Reshaping a nanobody against a creatinase N-terminal domain-containing protein

The target, a creatinase N-terminal domain-containing protein from unclassified Acidobacteriota: MELTEAHLRRLQSLLAAGFAPISFPLFPAQAAVEKYGFAALLQPVEAGRFQLAAQPGFLIEGNLAVLVEQGGEQWFVWKSRRVRATPKLLADLGRFREELERALEIAGIV

The starting binder, a 114-residue nanobody: QVQLQESGGGLVQAGGSLRLSCAASGSSIIVIKMGWYRQAPGKQREFVAISGYSDTDYAGSVKGRFTISRDNAKNTVYLQMNSLEPEDTAVYYCNVETFLGEYWGQGTQVTVSA

The two are predicted to dock like this:
Amino acid sequence: MELTEAHLRRLQSLLAAGFAPISFPLFPAQAAVEKYGFAALLQPVEAGRFQLAAQPGFLIEGNLAVLVEQGGEQWFVWKSRRVRATPKLLADLGRFREELERALEIAGIV
Amino acid sequence: QVQLQESGGGLVQAGGSLRLSCAASGSSIIVIKMGWYRQAPGKQREFVAISGYSDTDYAGSVKGRFTISRDNAKNTVYLQMNSLEPEDTAVYYCNVETFLGEYWGQGTQVTVSA
Repeated sequence: MELTEAHLRRLQSLLAAGFAPISFPLFPAQAAVEKYGFAALLQPVEAGRFQLAAQPGFLIEGNLAVLVEQGGEQWFVWKSRRVRATPKLLADLGRFREELERALEIAGIV
Repeated sequence: QVQLQESGGGLVQAGGSLRLSCAASGSSIIVIKMGWYRQAPGKQREFVAISGYSDTDYAGSVKGRFTISRDNAKNTVYLQMNSLEPEDTAVYYCNVETFLGEYWGQGTQVTVSA
């Protein structure tokens, strides 16, 4: 689905909420935002809304690193680079996702 | 639709300075990256500098002499070019990446005389 004017206005609201726009070479033309070192790819859906295209990741030198388990520990991995997903980083990832989902109005019943 | 307006080119003596500007306009645009490329006669277009939302990068040949800056409220990017050399002579092109696609300016001539 292509971005409509309603999608663009919602992206502008994300920017007002402190998210920054970002792009990745592997996902050309994919809407994406970042905040405090985490990023998410956004899938446009009907009515100017978005959903997460994938689980949010950590930025390693501007590249989207995904969370995986290796050797009984969790790591953010991009190609040959990795950062251990400490309890603090996992908490920050959760906070990033909660803030983003709230701003996108994906939150469940409250 | 995104329109780009470039300005600031011209003729300058070696050792001089110029400041290029490029303003992006259009309804509901969201600019991801803004930057500058250049093309000298008989050469391929080459990267000069780019500004993302929080980071910048430069070609090695201009690092330390050129400074890119950005005014996000105006969707405007600037290139301050100091210590200009004749080899900097080229048409300079603004490049803007948005969520709707990539856009190029028509180019502005920079000529550095010995």

The site on the target combines a helix bearing Glu5, Leu8, Leu11 and Gln12, a loop from Ala20 to Ser23, and the nearby Leu3 and Ala31. The nanobody meets it with Ser28, Ile30 and Ile32 in CDR1, Tyr53 in CDR2, and Glu97, Phe99 and Leu100 in CDR3. Numbering is sequential along each chain, with no antibody scheme applied.

Every structure and binding outcome here is computed, and none is measured. Each round makes substitutions in the parent, the best nanobody so far.

1. F99I is a large predicted step down from the parent. The binder's Phe99 rests against the target's Leu3, Leu11, Pro21 and Ala31, while the isoleucine variant has no reliable pose. A shorter, branched side chain probably cannot span this hydrophobic patch as a flat ring does.

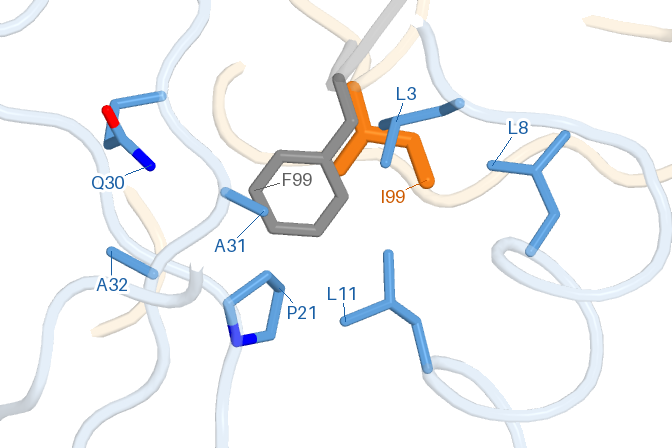
F99I overlaid on the parent's pose near Leu3, Leu11, Pro21 and Ala31, with the old side chain gray, the new one orange and target residues blue. Only one of the repeated predictions is pictured each time, with dashes for its possible hydrogen bonds; the description keeps to bonds found in a majority of the models.

2. S27D+I30N+F99M seems to hurt predicted binding badly, leaving the complex uncertain. The binder's Ser27 only grazes the target's Glu5, but Ile30 covers its Leu8, Leu11, Gln12 and Pro21. Putting an acid near Glu5, making position 30 polar and removing the ring at 99 could each contribute.

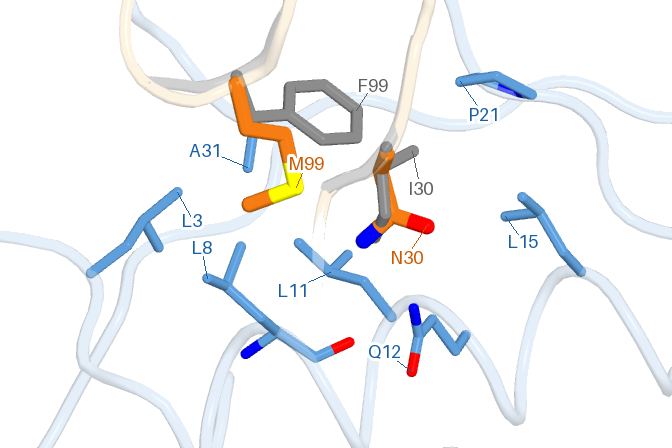
I30N and F99M overlaid on the parent's pose, near the target's Leu3, Leu8, Leu11 and Pro21.

3. Applied to the parent, Y53L strongly disfavors modelled binding. The binder's Tyr53 lies on the target's Ala20 and Pro21, and with leucine no dependable pose emerges. Aromatic rings stack well on proline, which may be why hydrophobicity alone falls short.

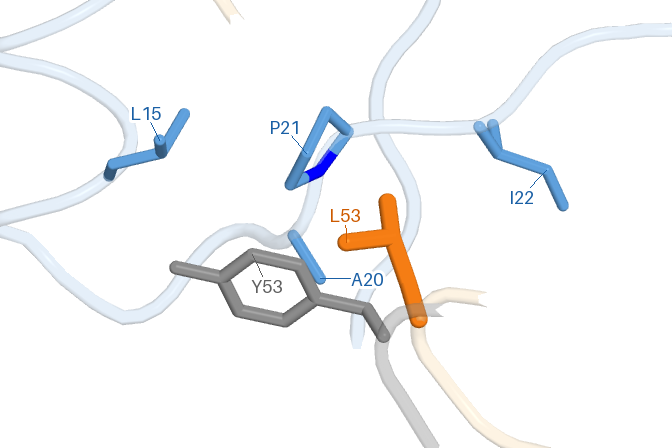
Y53L overlaid on the parent's pose, beside the target's Ala20 and Pro21.

4. With S54Y, predicted affinity rises. The binder's Ser54 hardly reaches the target's Glu34, whereas tyrosine packs against both Glu34 and Ala20. The larger side chain seems to extend the interface over surface that serine leaves unused. This variant becomes the parent.

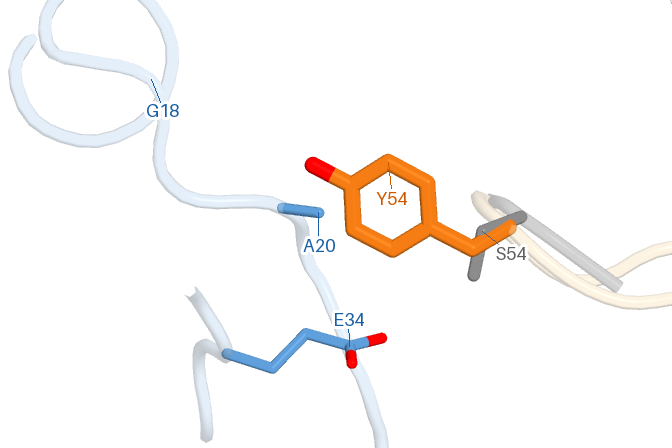
S54Y with the target's Gly18, Ala20 and Glu34.

5. The computed effect of L100N is neutral. In this parent, the binder's Leu100 touches the target's Leu8. Asparagine instead lies against Leu3 and hydrogen-bonds to its backbone, apparently an even trade. Leucine stays.

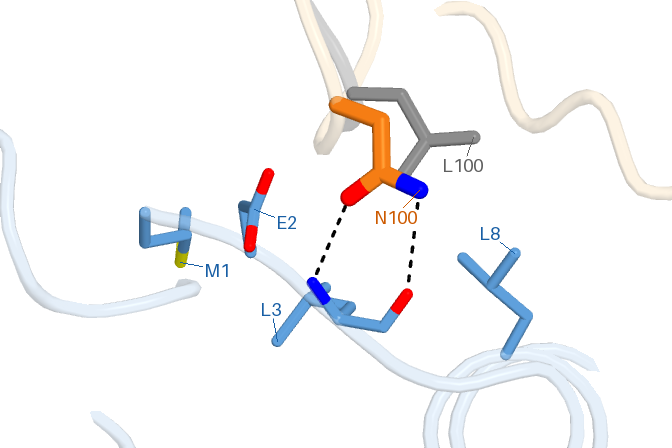
L100N with the target's Met1, Glu2, Leu3 and Leu8.

6. Y53V+Y54K+L100F falls far behind the parent in predicted binding and yields no trustworthy pose. It removes both CDR2 rings, which cover the target's Ala20, Pro21 and Glu34, and adds bulk beside its Leu8. Round 3 makes losing Tyr53 a likely cause, though the three effects cannot be separated.

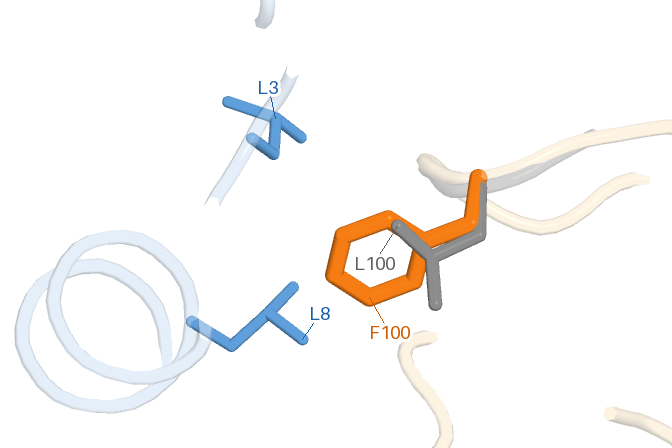
L100F overlaid on the parent's pose, near the target's Leu3 and Leu8.

7. F99Y seems to help modelled binding. Tyrosine keeps the ring's contacts with the target's Leu3, Leu11, Pro21 and Ala31, and adds a hydrogen bond to the backbone of Ala32, in a strand. The gain plausibly comes from giving the new hydroxyl a partner without sacrificing packing. Tyr99 is carried forward.

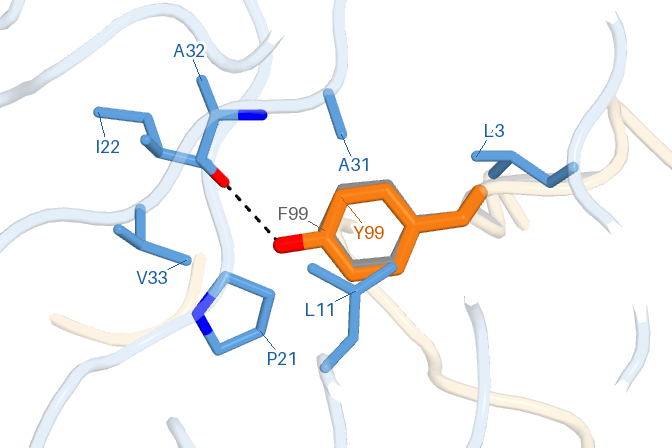
F99Y among the target's Leu3, Leu11, Pro21, Ala31 and Ala32.

8. I30S weighs heavily against predicted binding. The binder's Ile30 bridges the target's helix (Leu8, Leu11, Gln12) and loop (Pro21), and with serine the pose becomes unreliable. A small polar group likely leaves this mostly greasy space unfilled.

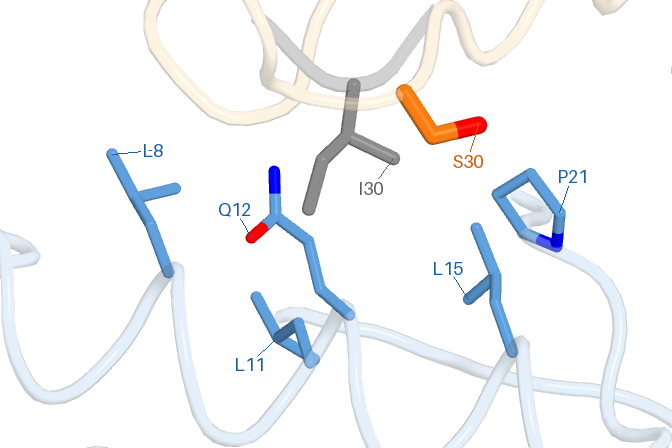
I30S overlaid on the parent's pose, near the target's Leu8, Leu11, Gln12 and Pro21.

9. With T56A, computed affinity holds steady. Neither threonine nor alanine at this CDR2 position keeps up any contact with the target, so there seems little to gain or lose. The parent is unchanged.

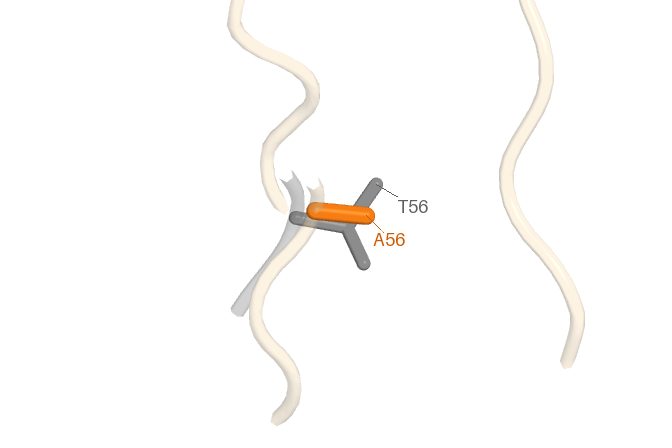
T56A, with no target residue close enough to draw.

10. The predicted effect of I30L+I32V+Y99L is sharply unfavorable, and no pose is convincing. All three parent residues touch the target's Pro21, and the binder's Ile32 also covers Ile22 and Ser23. The side chains remain hydrophobic, but position 32 shrinks and position 99 loses its ring and hydrogen bond. That last change echoes round 1, though it is not isolated here.

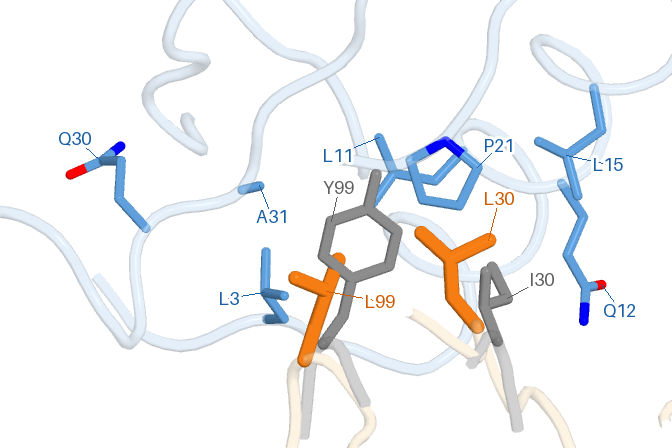
I30L and Y99L near the target's Leu3, Leu11, Gln12, Pro21 and Ala31.

11. S28N is level with the parent in predicted binding. Like serine, asparagine hydrogen-bonds to the target's Glu5 and rests on Leu8. One small polar residue appears to do the job of the other, and Ser28 stays.

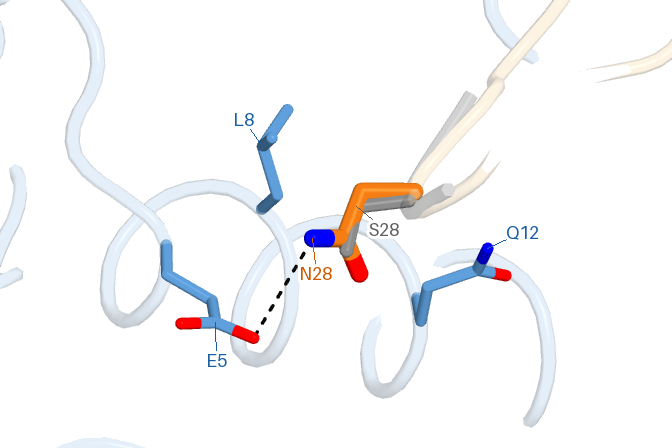
S28N with the target's Glu5, Leu8 and Gln12.

12. S28L+Y53W+E102N appears to help computed binding. The binder's Leu28 gives up the hydrogen bond to the target's Glu5 and instead packs along Glu5, Leu8 and Arg9, while Ile30 loses touch with Leu8. Trp53 puts a larger ring on the same Ala20 and Pro21, and position 102 has no lasting target contact before or after. Broader nonpolar coverage could explain the gain, but no single substitution can take the credit. All three enter the parent.

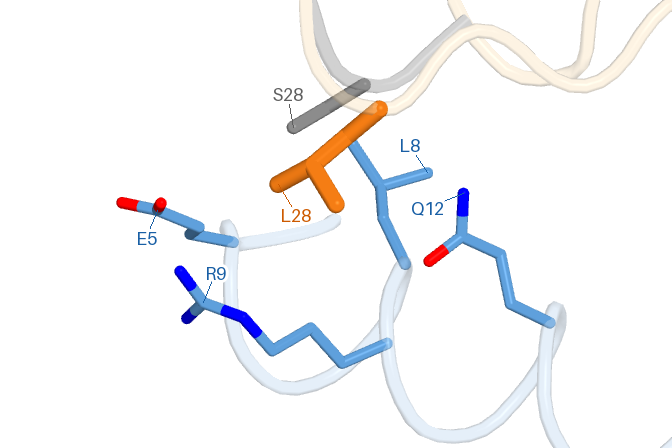
S28L with the target's Glu5, Leu8, Arg9 and Gln12.

13. Applied to this new parent, T56A is neutral for predicted binding. The binder's position 56 still has no stable contact with the target, whichever residue it holds. Threonine is kept.

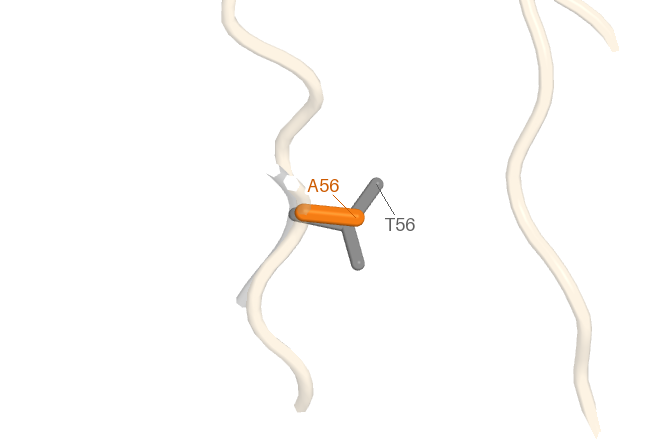
T56A, again with no target residue near enough to show.

14. With L28Q+I29K+I32F, modelled affinity drops steeply and the pose is no longer dependable. The binder's Leu28 on the target helix turns polar, Ile29, which only brushes the target's Gln12, gains a charge, and Ile32 becomes a bulky ring. Earlier parents accommodate polar residues at 28, so crowding against the target's Pro21 to Ser23 is a reasonable suspect, but an unproven one.

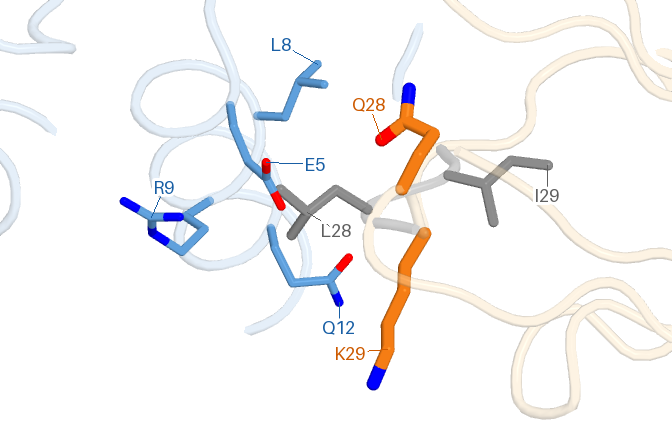
L28Q and I29K near the target's Glu5, Leu8, Arg9 and Gln12.

15. The computed effect of L100M is negligible. The binder's Leu100 now touches both Leu3 and Leu8 of the target, and methionine does the same. Together with round 5, this suggests some latitude among medium-sized side chains. Leucine remains.

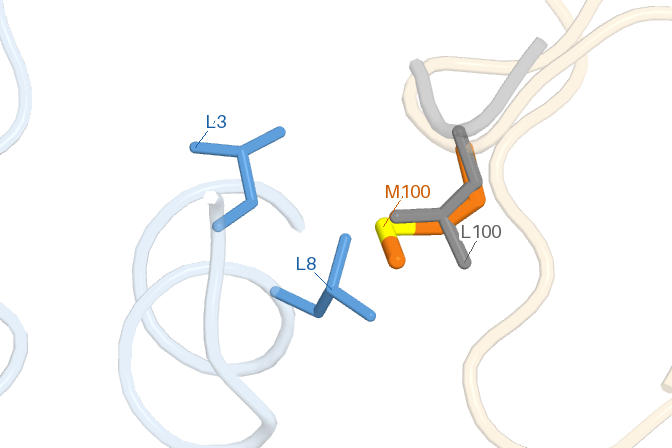
L100M beside the target's Leu3 and Leu8.

16. V31I+I32S+L100Y is a major predicted setback from the parent. The binder's position 31 still just skims the target's Pro21. Ser32 keeps Pro21 and Ile22 but loses Ser23, and Tyr100 keeps Leu8 but loses Leu3. Elsewhere, Ile30 regains the target's Leu8 and Trp53 reaches its Leu15. Thinner packing at 32 may matter, but these mixed shifts do not clearly explain so large a drop.

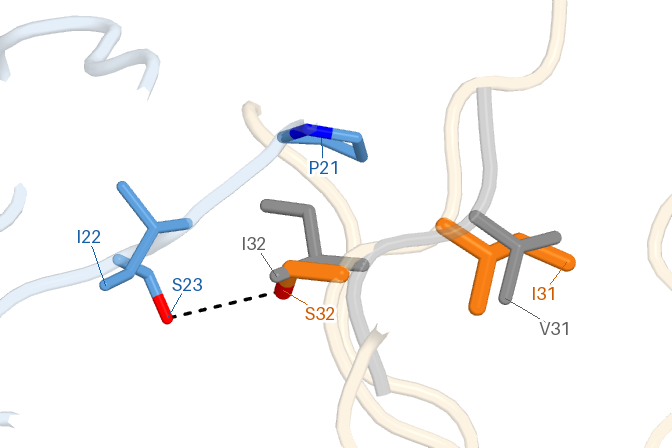
V31I and I32S against the target's Pro21, Ile22 and Ser23.

17. I30L seems not to matter for predicted binding. Leucine keeps the target's Leu11 and Gln12 and trades Pro21 for Leu8, while the binder's Tyr99 slips off Leu3. A hydrophobe of equal size apparently serves, which points toward the other two substitutions in round 10, although the parent differed there. Ile30 stays.

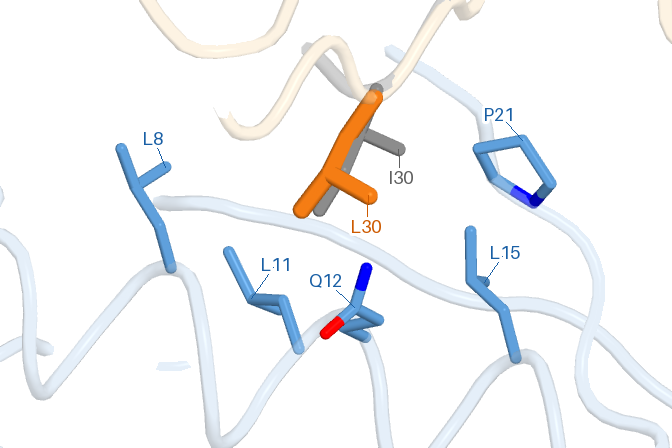
I30L with the target's Leu8, Leu11, Gln12 and Pro21.

18. I30R strongly disfavors computed binding, and the variant cannot be placed reliably. The binder's Ile30 sits against the target's Leu11, Gln12 and Pro21, none of which offers a countercharge. Arginine is probably too long and too polar for that space.

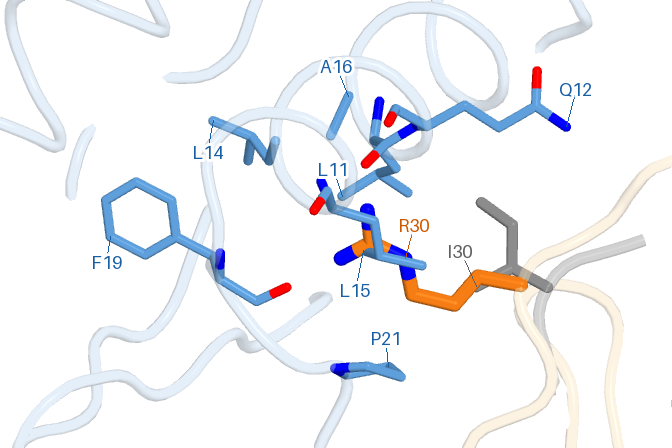
I30R overlaid on the parent's pose, near the target's Leu11, Gln12, Leu15 and Pro21.

The best design overall comes from round 12 and carries S28L+Y53W+S54Y+F99Y+E102N. It is predicted to bind far better than the starting nanobody, and its modelled interface is a confident one.

Its sequence: QVQLQESGGGLVQAGGSLRLSCAASGSLIIVIKMGWYRQAPGKQREFVAISGWYDTDYAGSVKGRFTISRDNAKNTVYLQMNSLEPEDTAVYYCNVETYLGNYWGQGTQVTVSA

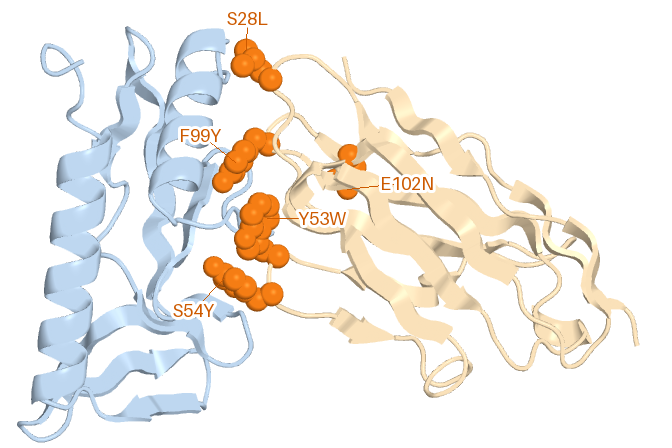
The final complex, with the target pale blue, the binder pale orange and the side chains that differ from the start as orange spheres.

For this target, the predictions favor a largely hydrophobic grip centered on its Pro21, which the binder's positions 30, 32, 53 and 99 all touch. Position 99 does best with tyrosine, which covers the patch and hydrogen-bonds to the target's Ala32 backbone. Position 53 favors an aromatic ring over the target's Ala20 and Pro21, and a tyrosine at 54 extends the contact to its Glu34. Position 30 suits isoleucine or leucine. Ile32 is the safest choice along the target loop, although it was only ever replaced alongside other changes. The binder's Glu97 hydrogen-bonds to the target's Ser23 at both start and finish, and was never varied.

Other binder positions look more forgiving. Leucine at 28 is part of the best design, with serine and asparagine interchangeable in an earlier one. Position 100 accepts leucine, methionine or asparagine, while aromatics there appear only in combinations that fare poorly. Alanine at 56 changes little. What the predictions most clearly discourage is a small polar or long charged side chain at 30, or an aliphatic one in place of the ring at 53 or 99.